Designing a nanobody against a Tissierellia N-acetyltransferase

This site on an N-acetyltransferase from a Tissierellia bacterium poses a mixed chemical problem. Exposed strand backbone needs hydrogen-bond partners, nonpolar side chains need cover, and a neighboring helix carries both positive and negative charge. Our binder is a nanobody, numbered sequentially along its chain. All structures and outcomes here are computed from models of the interface, not measured.

The target sequence is: MYLLLNTSYKIKMEFKEYRSFYLGEIKDCLAEIRFTHRDENIIAAESTKVSETLKGQGVGKKLVEKLVNYARNEKKKIIPVCPFVVATFEKTPEYADVWQKE

The starting nanobody, our first working design, is: QVQLQESGGGLVQAGGSLRLSCAASGNISDYDFTGWYRQAPGKERELVASIDDDGGTSYADSVKGRFTISRDNAKNTVYLQMNSLKPEDTAVYYCAAFQFVPVPPPRPRGDDGTYWGQGTQVTVSS

Modelled complex:
Amino acid sequence: MYLLLNTSYKIKMEFKEYRSFYLGEIKDCLAEIRFTHRDENIIAAESTKVSETLKGQGVGKKLVEKLVNYARNEKKKIIPVCPFVVATFEKTPEYADVWQKE
Amino acid sequence: QVQLQESGGGLVQAGGSLRLSCAASGNISDYDFTGWYRQAPGKERELVASIDDDGGTSYADSVKGRFTISRDNAKNTVYLQMNSLKPEDTAVYYCAAFQFVPVPPPRPRGDDGTYWGQGTQVTVSS
Repeated sequence: MYLLLNTSYKIKMEFKEYRSFYLGEIKDCLAEIRFTHRDENIIAAESTKVSETLKGQGVGKKLVEKLVNYARNEKKKIIPVCPFVVATFEKTPEYADVWQKE
Repeated sequence: QVQLQESGGGLVQAGGSLRLSCAASGNISDYDFTGWYRQAPGKERELVASIDDDGGTSYADSVKGRFTISRDNAKNTVYLQMNSLKPEDTAVYYCAAFQFVPVPPPRPRGDDGTYWGQGTQVTVSS
């Protein structure tokens, strides 16, 4: 197995774990939230995507909720980088326990 | 593999009511969203109503106040109560369910987290 062959090797090389929650195929997803590790206890919510087909039913908020639940279960904090995630955290006092400022 | 089967469609006069049912073969509580889309001839499929795993609901503006989505987890069924029907509600109605998948995905490769029924026709005559 060479350096070019799979996602787990790429993740290992960067020492950051790229992860997402997504709907649809990875190459053509309908919805996604991507996050990376800044260290072993801090993740950064880098981007969100919601296709036009899925708009109007709170898909983006559900993606953030899943990331928050993941962080809680793993005893991690979240840096909101994506503007949508920032706005969601600002509107949701219940997420303060996982909100890593700055 | 999840199967969704719609029922309750048919022909109804304007102002009438219909109740659509969507029976799921899998555990409906495992989905992040379940709901109804519709497609009229020559138009794109559009969201009608959805209900999330926490019971939160969303409706298209064109159906607010007339349609109500509900879910019965014990019966693995989602319902759409359609009241005050109008000719413009005429469409094929599709049950849909969505489940987000974490990365890395489970092996082997399965579905893409989206599930659609085959559709049921609703026709509203004037």

The first variant changes D to Y at position 53 in CDR2, where the aspartate forms a salt bridge with target K62. Predicted binding is reduced. The variant has no reliable pose, but losing the negative charge beside a lysine is a plausible cause.

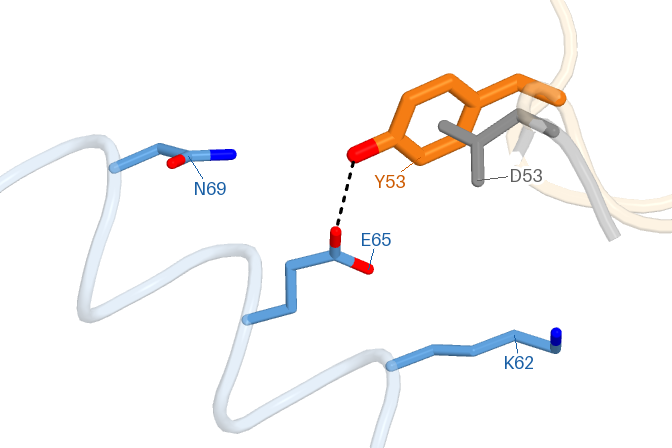
D to Y at position 53 near target K62, E65 and N69, with the old side chain gray, the new one orange and target residues blue. The close-ups each come from a single predicted structure, whose polar contacts are dashed; only those that persist from model to model count as bonds in the text.

Now consider F to Y at position 100 in CDR3. The phenylalanine rests against target L23, V59, K62, L63 and K66. Predicted affinity decreases sharply, and the model cannot place the binder with confidence. The added hydroxyl may be hard to fit among these leucines, the valine and the lysines' hydrocarbon stems.

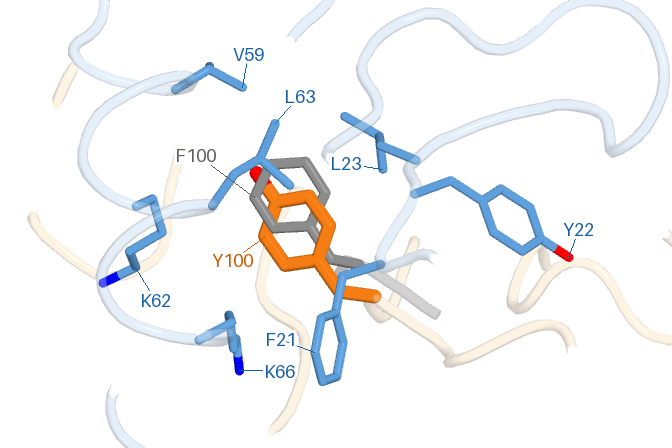
F to Y at position 100, with target F21, L23, V59, K62, L63 and K66.

Farther along CDR3, the edit is T to H at position 114, whose threonine lies against target L23. This variant is far inferior by the score. Its pose is uncertain, so we can only suspect that a ring suits this spot less than a small branched side chain.

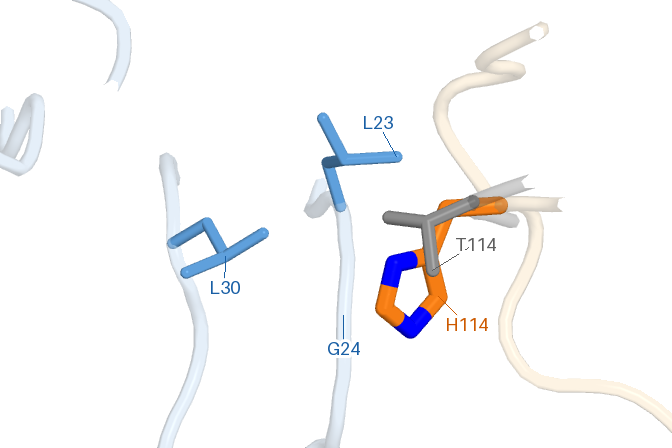
T to H at position 114, with target L23, G24 and L30.

The next variant combines D to E at position 53 with F to M at position 98 in CDR3. The aspartate pairs with target K62, and the phenylalanine covers target L23 and L54. Together they are expected to hurt badly. No dependable pose emerges, and we cannot separate the longer acid from the more flexible hydrophobe.

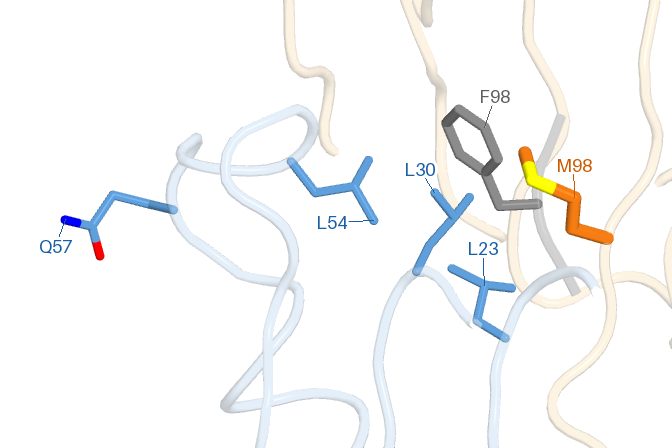
F to M at position 98, with target L23, L30, L54 and Q57.

In CDR1, take F to I at position 33. The ring lies across target Q57, G58, V59 and K62. Predicted binding is greatly reduced, with no trustworthy placement. A flat ring probably covers the shallow surface at a glycine better than a branched chain does.

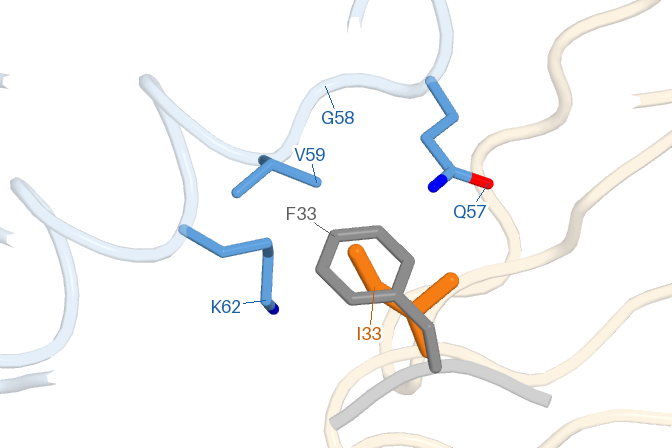
F to I at position 33, with target Q57, G58, V59 and K62.

Another variant has S to P at position 50 in CDR2, where serine touches and hydrogen-bonds to target Q57. Predicted affinity decreases steeply, and the binding geometry is unresolved. Proline lacks the hydroxyl and may also distort the nanobody's own strand.

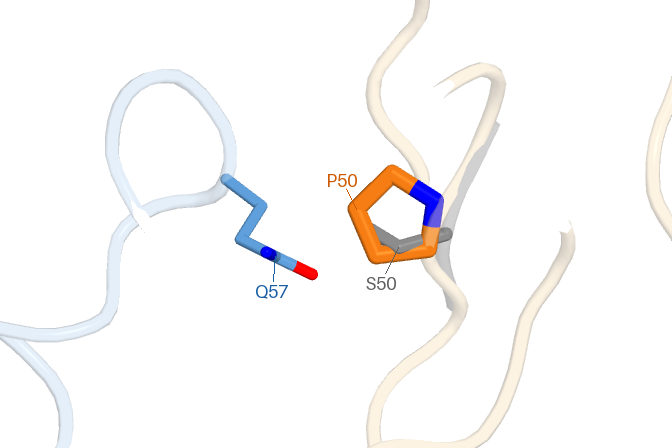
S to P at position 50 beside target Q57, with the variant laid onto the earlier pose.

Back in CDR3, G to P at position 113 replaces a glycine that only grazes target L23. By the score, it is much inferior. Again the pose is unreliable; proline may forbid a backbone shape that the loop needs.

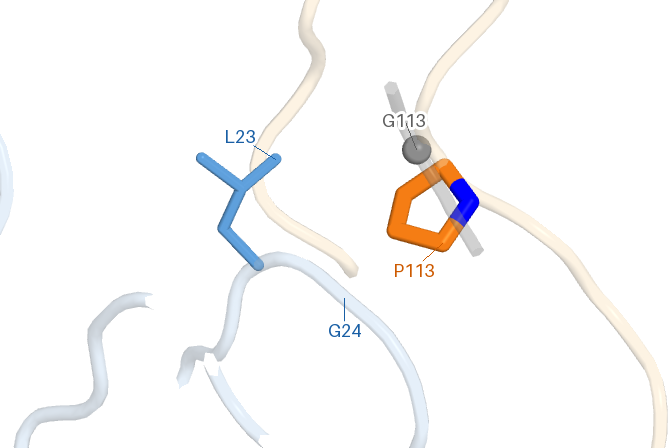
G to P at position 113, with target L23 and G24.

Next comes F to I at position 100, replacing the ring that meets target L23, V59, K62, L63 and K66. Predicted affinity increases, and this becomes the working design. Isoleucine trades target V59 for F21 and keeps the rest. Binder P102 and P104 reach target Y18, and binder V103 gains a backbone hydrogen bond with target R19, although binder D112 loses its bond to target G24. A smaller nonpolar anchor may let the loop settle closer along the strand.

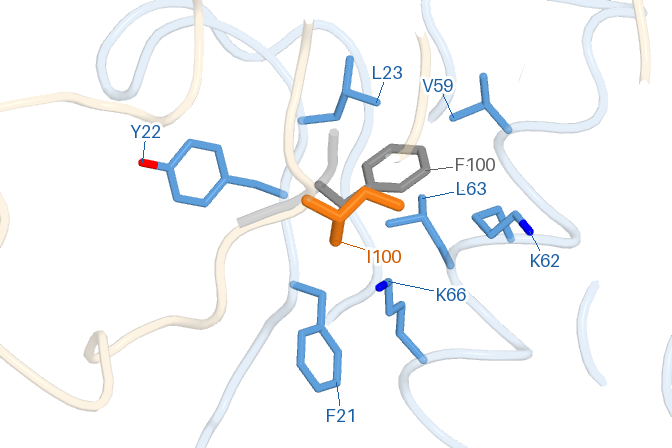
F to I at position 100, with target F21, L23, V59, K62, L63 and K66.

We then pair F to L at position 98 with G to S at position 113. The phenylalanine now touches target L23, while the glycine has no consistent partner. Predicted binding is improved, and both edits are carried forward. Leucine stays against target L23, serine hydrogen-bonds to the target G24 backbone through both main chain and side chain, and binder framework residue Y37 settles against target T53 and L54. The new bonds are a plausible explanation, but neither edit is tested alone.

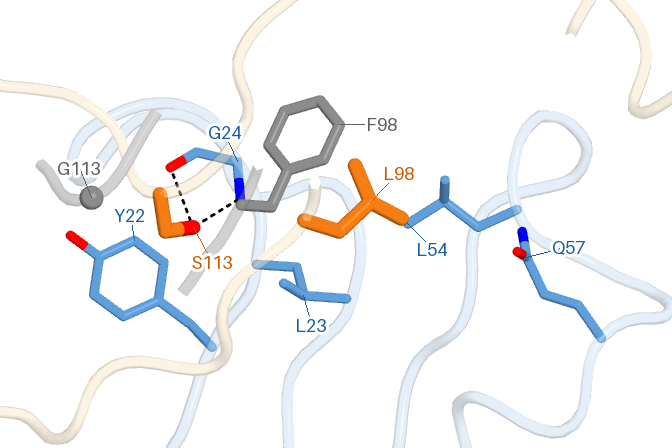
F to L at position 98 and G to S at position 113, with target L23, G24 and L54.

In the middle of CDR3, P to V at position 105 replaces a proline that brushes target K16. The variant is superior by the score and becomes the working design. Valine contacts target E17 and Y18 and forms a backbone hydrogen bond with E17. Binder R107 also bonds to target R19, and binder R109 and D112 engage target I26. Unlike proline, valine has a backbone NH and favors extended shapes, which probably lengthens the pairing between the chains.

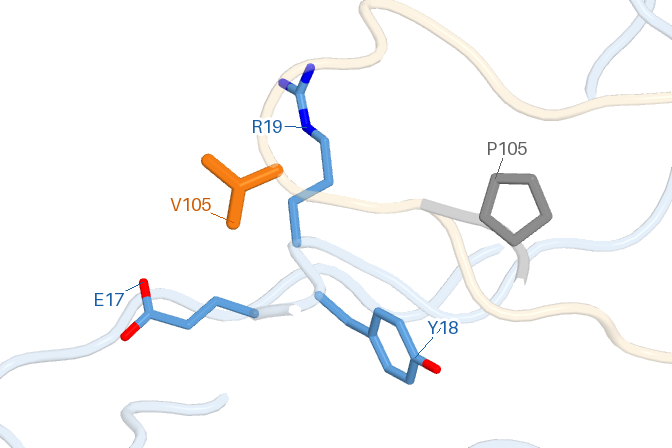
P to V at position 105, with target E17, Y18 and R19 and the old binder laid onto the new pose.

Now take T to D at position 114. Here the threonine touches target L23 and G24 and shares a backbone hydrogen bond with G24. Predicted affinity decreases greatly. Aspartate holds no lasting contact, and the bonds from binder R107 and D112 disappear. A charge is probably costly to bury against leucine.

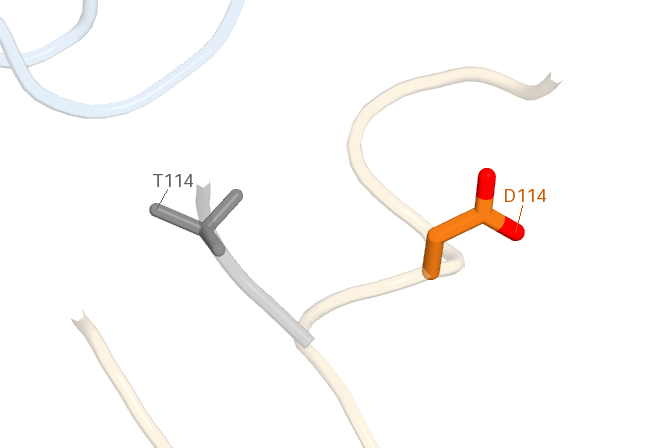
T to D at position 114, with the old binder laid onto the new pose.

The following variant joins V to I at position 105 with D to P at position 112. The valine engages target E17 and Y18; the aspartate bonds to the target I26 backbone but sits against the like-charged target E25. Predicted binding is essentially unchanged, and neither edit is kept. Isoleucine preserves the valine's contacts and adds target R19, while proline disengages and binder S113 loses its main-chain bond to target G24. Added packing and relief of repulsion may offset the lost bonds.

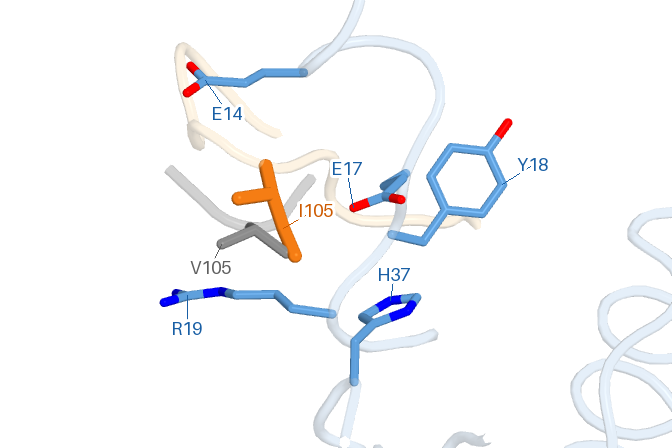
V to I at position 105, with target E17, Y18 and R19.

Consider I to P at position 100, where isoleucine nestles among target F21, L23, K62, L63 and K66. This is expected to hurt severely. Proline makes no stable contact, the pose shifts, and binder F33 leaves target Q57 and G58. The short, constrained residue apparently cannot anchor the loop.

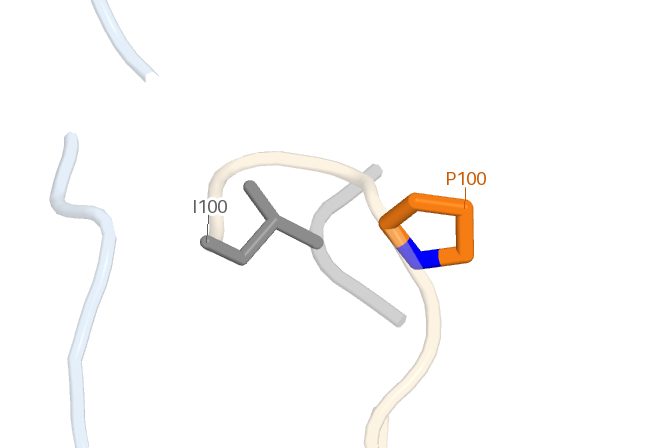
I to P at position 100, with the old binder laid onto the new pose.

Another variant combines R to W at position 109 with T to W at position 114. The arginine lies on target I26, and the threonine on target L23 and G24. Predicted binding is strongly reduced. Binder W109 only skims target L3 and I26, while W114 touches target G24 and L30 but loses L23 and the backbone bond. Bulk at 114 would fit the histidine result, though either edit could be responsible.

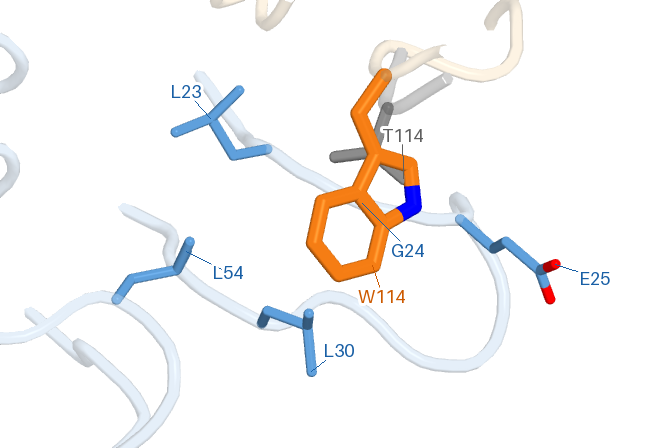
T to W at position 114, with target L23, G24, E25 and L30.

With I to V at position 100, we shorten the side chain that meets target F21, L23, K62, L63 and K66. Predicted affinity stays about level, so isoleucine remains. Valine keeps all these partners except K62, which also loses its salt bridge to binder D54 but gains contact with binder D32. Branched nonpolar packing seems to matter more than the extra carbon.

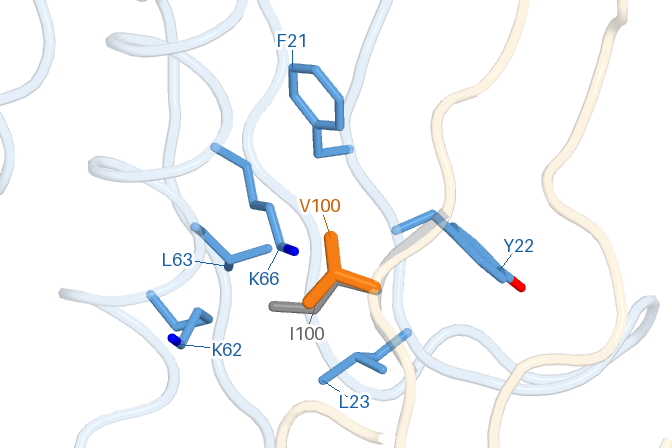
I to V at position 100, with target F21, L23, K62, L63 and K66.

Next is P to T at position 108, where proline makes only glancing contact with target R19. The score shows no real difference, and the working design stands. Threonine just brushes target R19 and R34, suggesting a peripheral position.

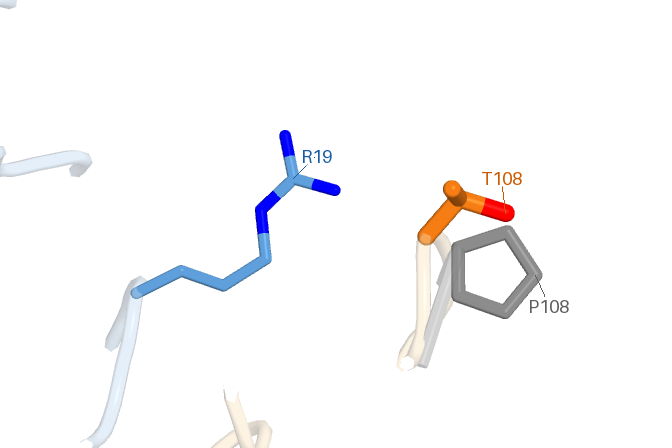
P to T at position 108, beside target R19.

We also examine P to I at position 104 with S to G at position 113. The proline lightly touches target E17, Y18 and R19, and the serine bonds to target G24. Predicted affinity decreases, so neither edit is kept. Isoleucine finds no regular partner, glycine loses the G24 bonds, and binder V105 slips off target Y18. This fits a useful role for serine, although lost proline rigidity could also contribute.

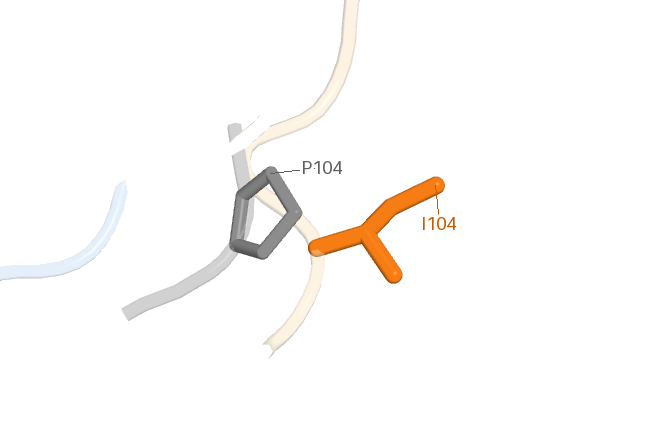
P to I at position 104 and S to G at position 113, with the old binder laid onto the new pose.

The best design carries F to L at position 98, F to I at position 100, P to V at position 105 and G to S at position 113. It has a confidently modelled interface and is far superior to the start by the score.

Its sequence is: QVQLQESGGGLVQAGGSLRLSCAASGNISDYDFTGWYRQAPGKERELVASIDDDGGTSYADSVKGRFTISRDNAKNTVYLQMNSLKPEDTAVYYCAALQIVPVPVPRPRGDDSTYWGQGTQVTVSS

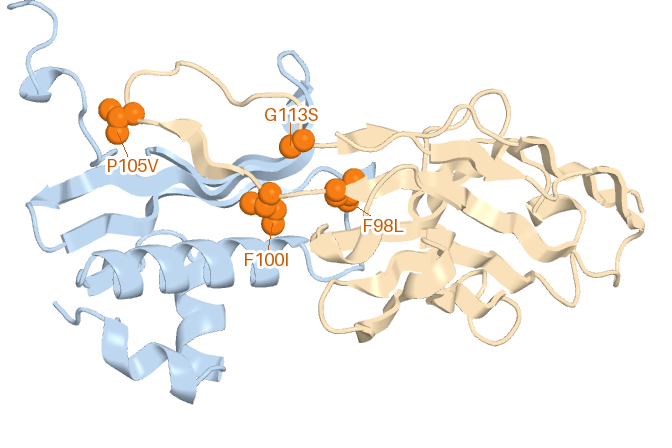
The final complex, with the target pale blue, the binder pale orange and side chains that differ from the start as orange spheres.

For this target, the predictions favor a CDR3 that pairs its backbone with target E17 through G24, using binder positions 101, 103, 105, 113 and 114. They favor isoleucine or valine at 100 as an anchor between strand and helix, a branched residue with a free backbone NH at 105, and threonine at 114. Leucine at 98 and serine at 113 are supported as a pair. Outside CDR3, they favor keeping binder F33 over target G58, S50 beside target Q57, and D53 opposite target K62. They argue against tyrosine at 53 or 100, proline at 50, 100 or 113, and bulk or negative charge at 114.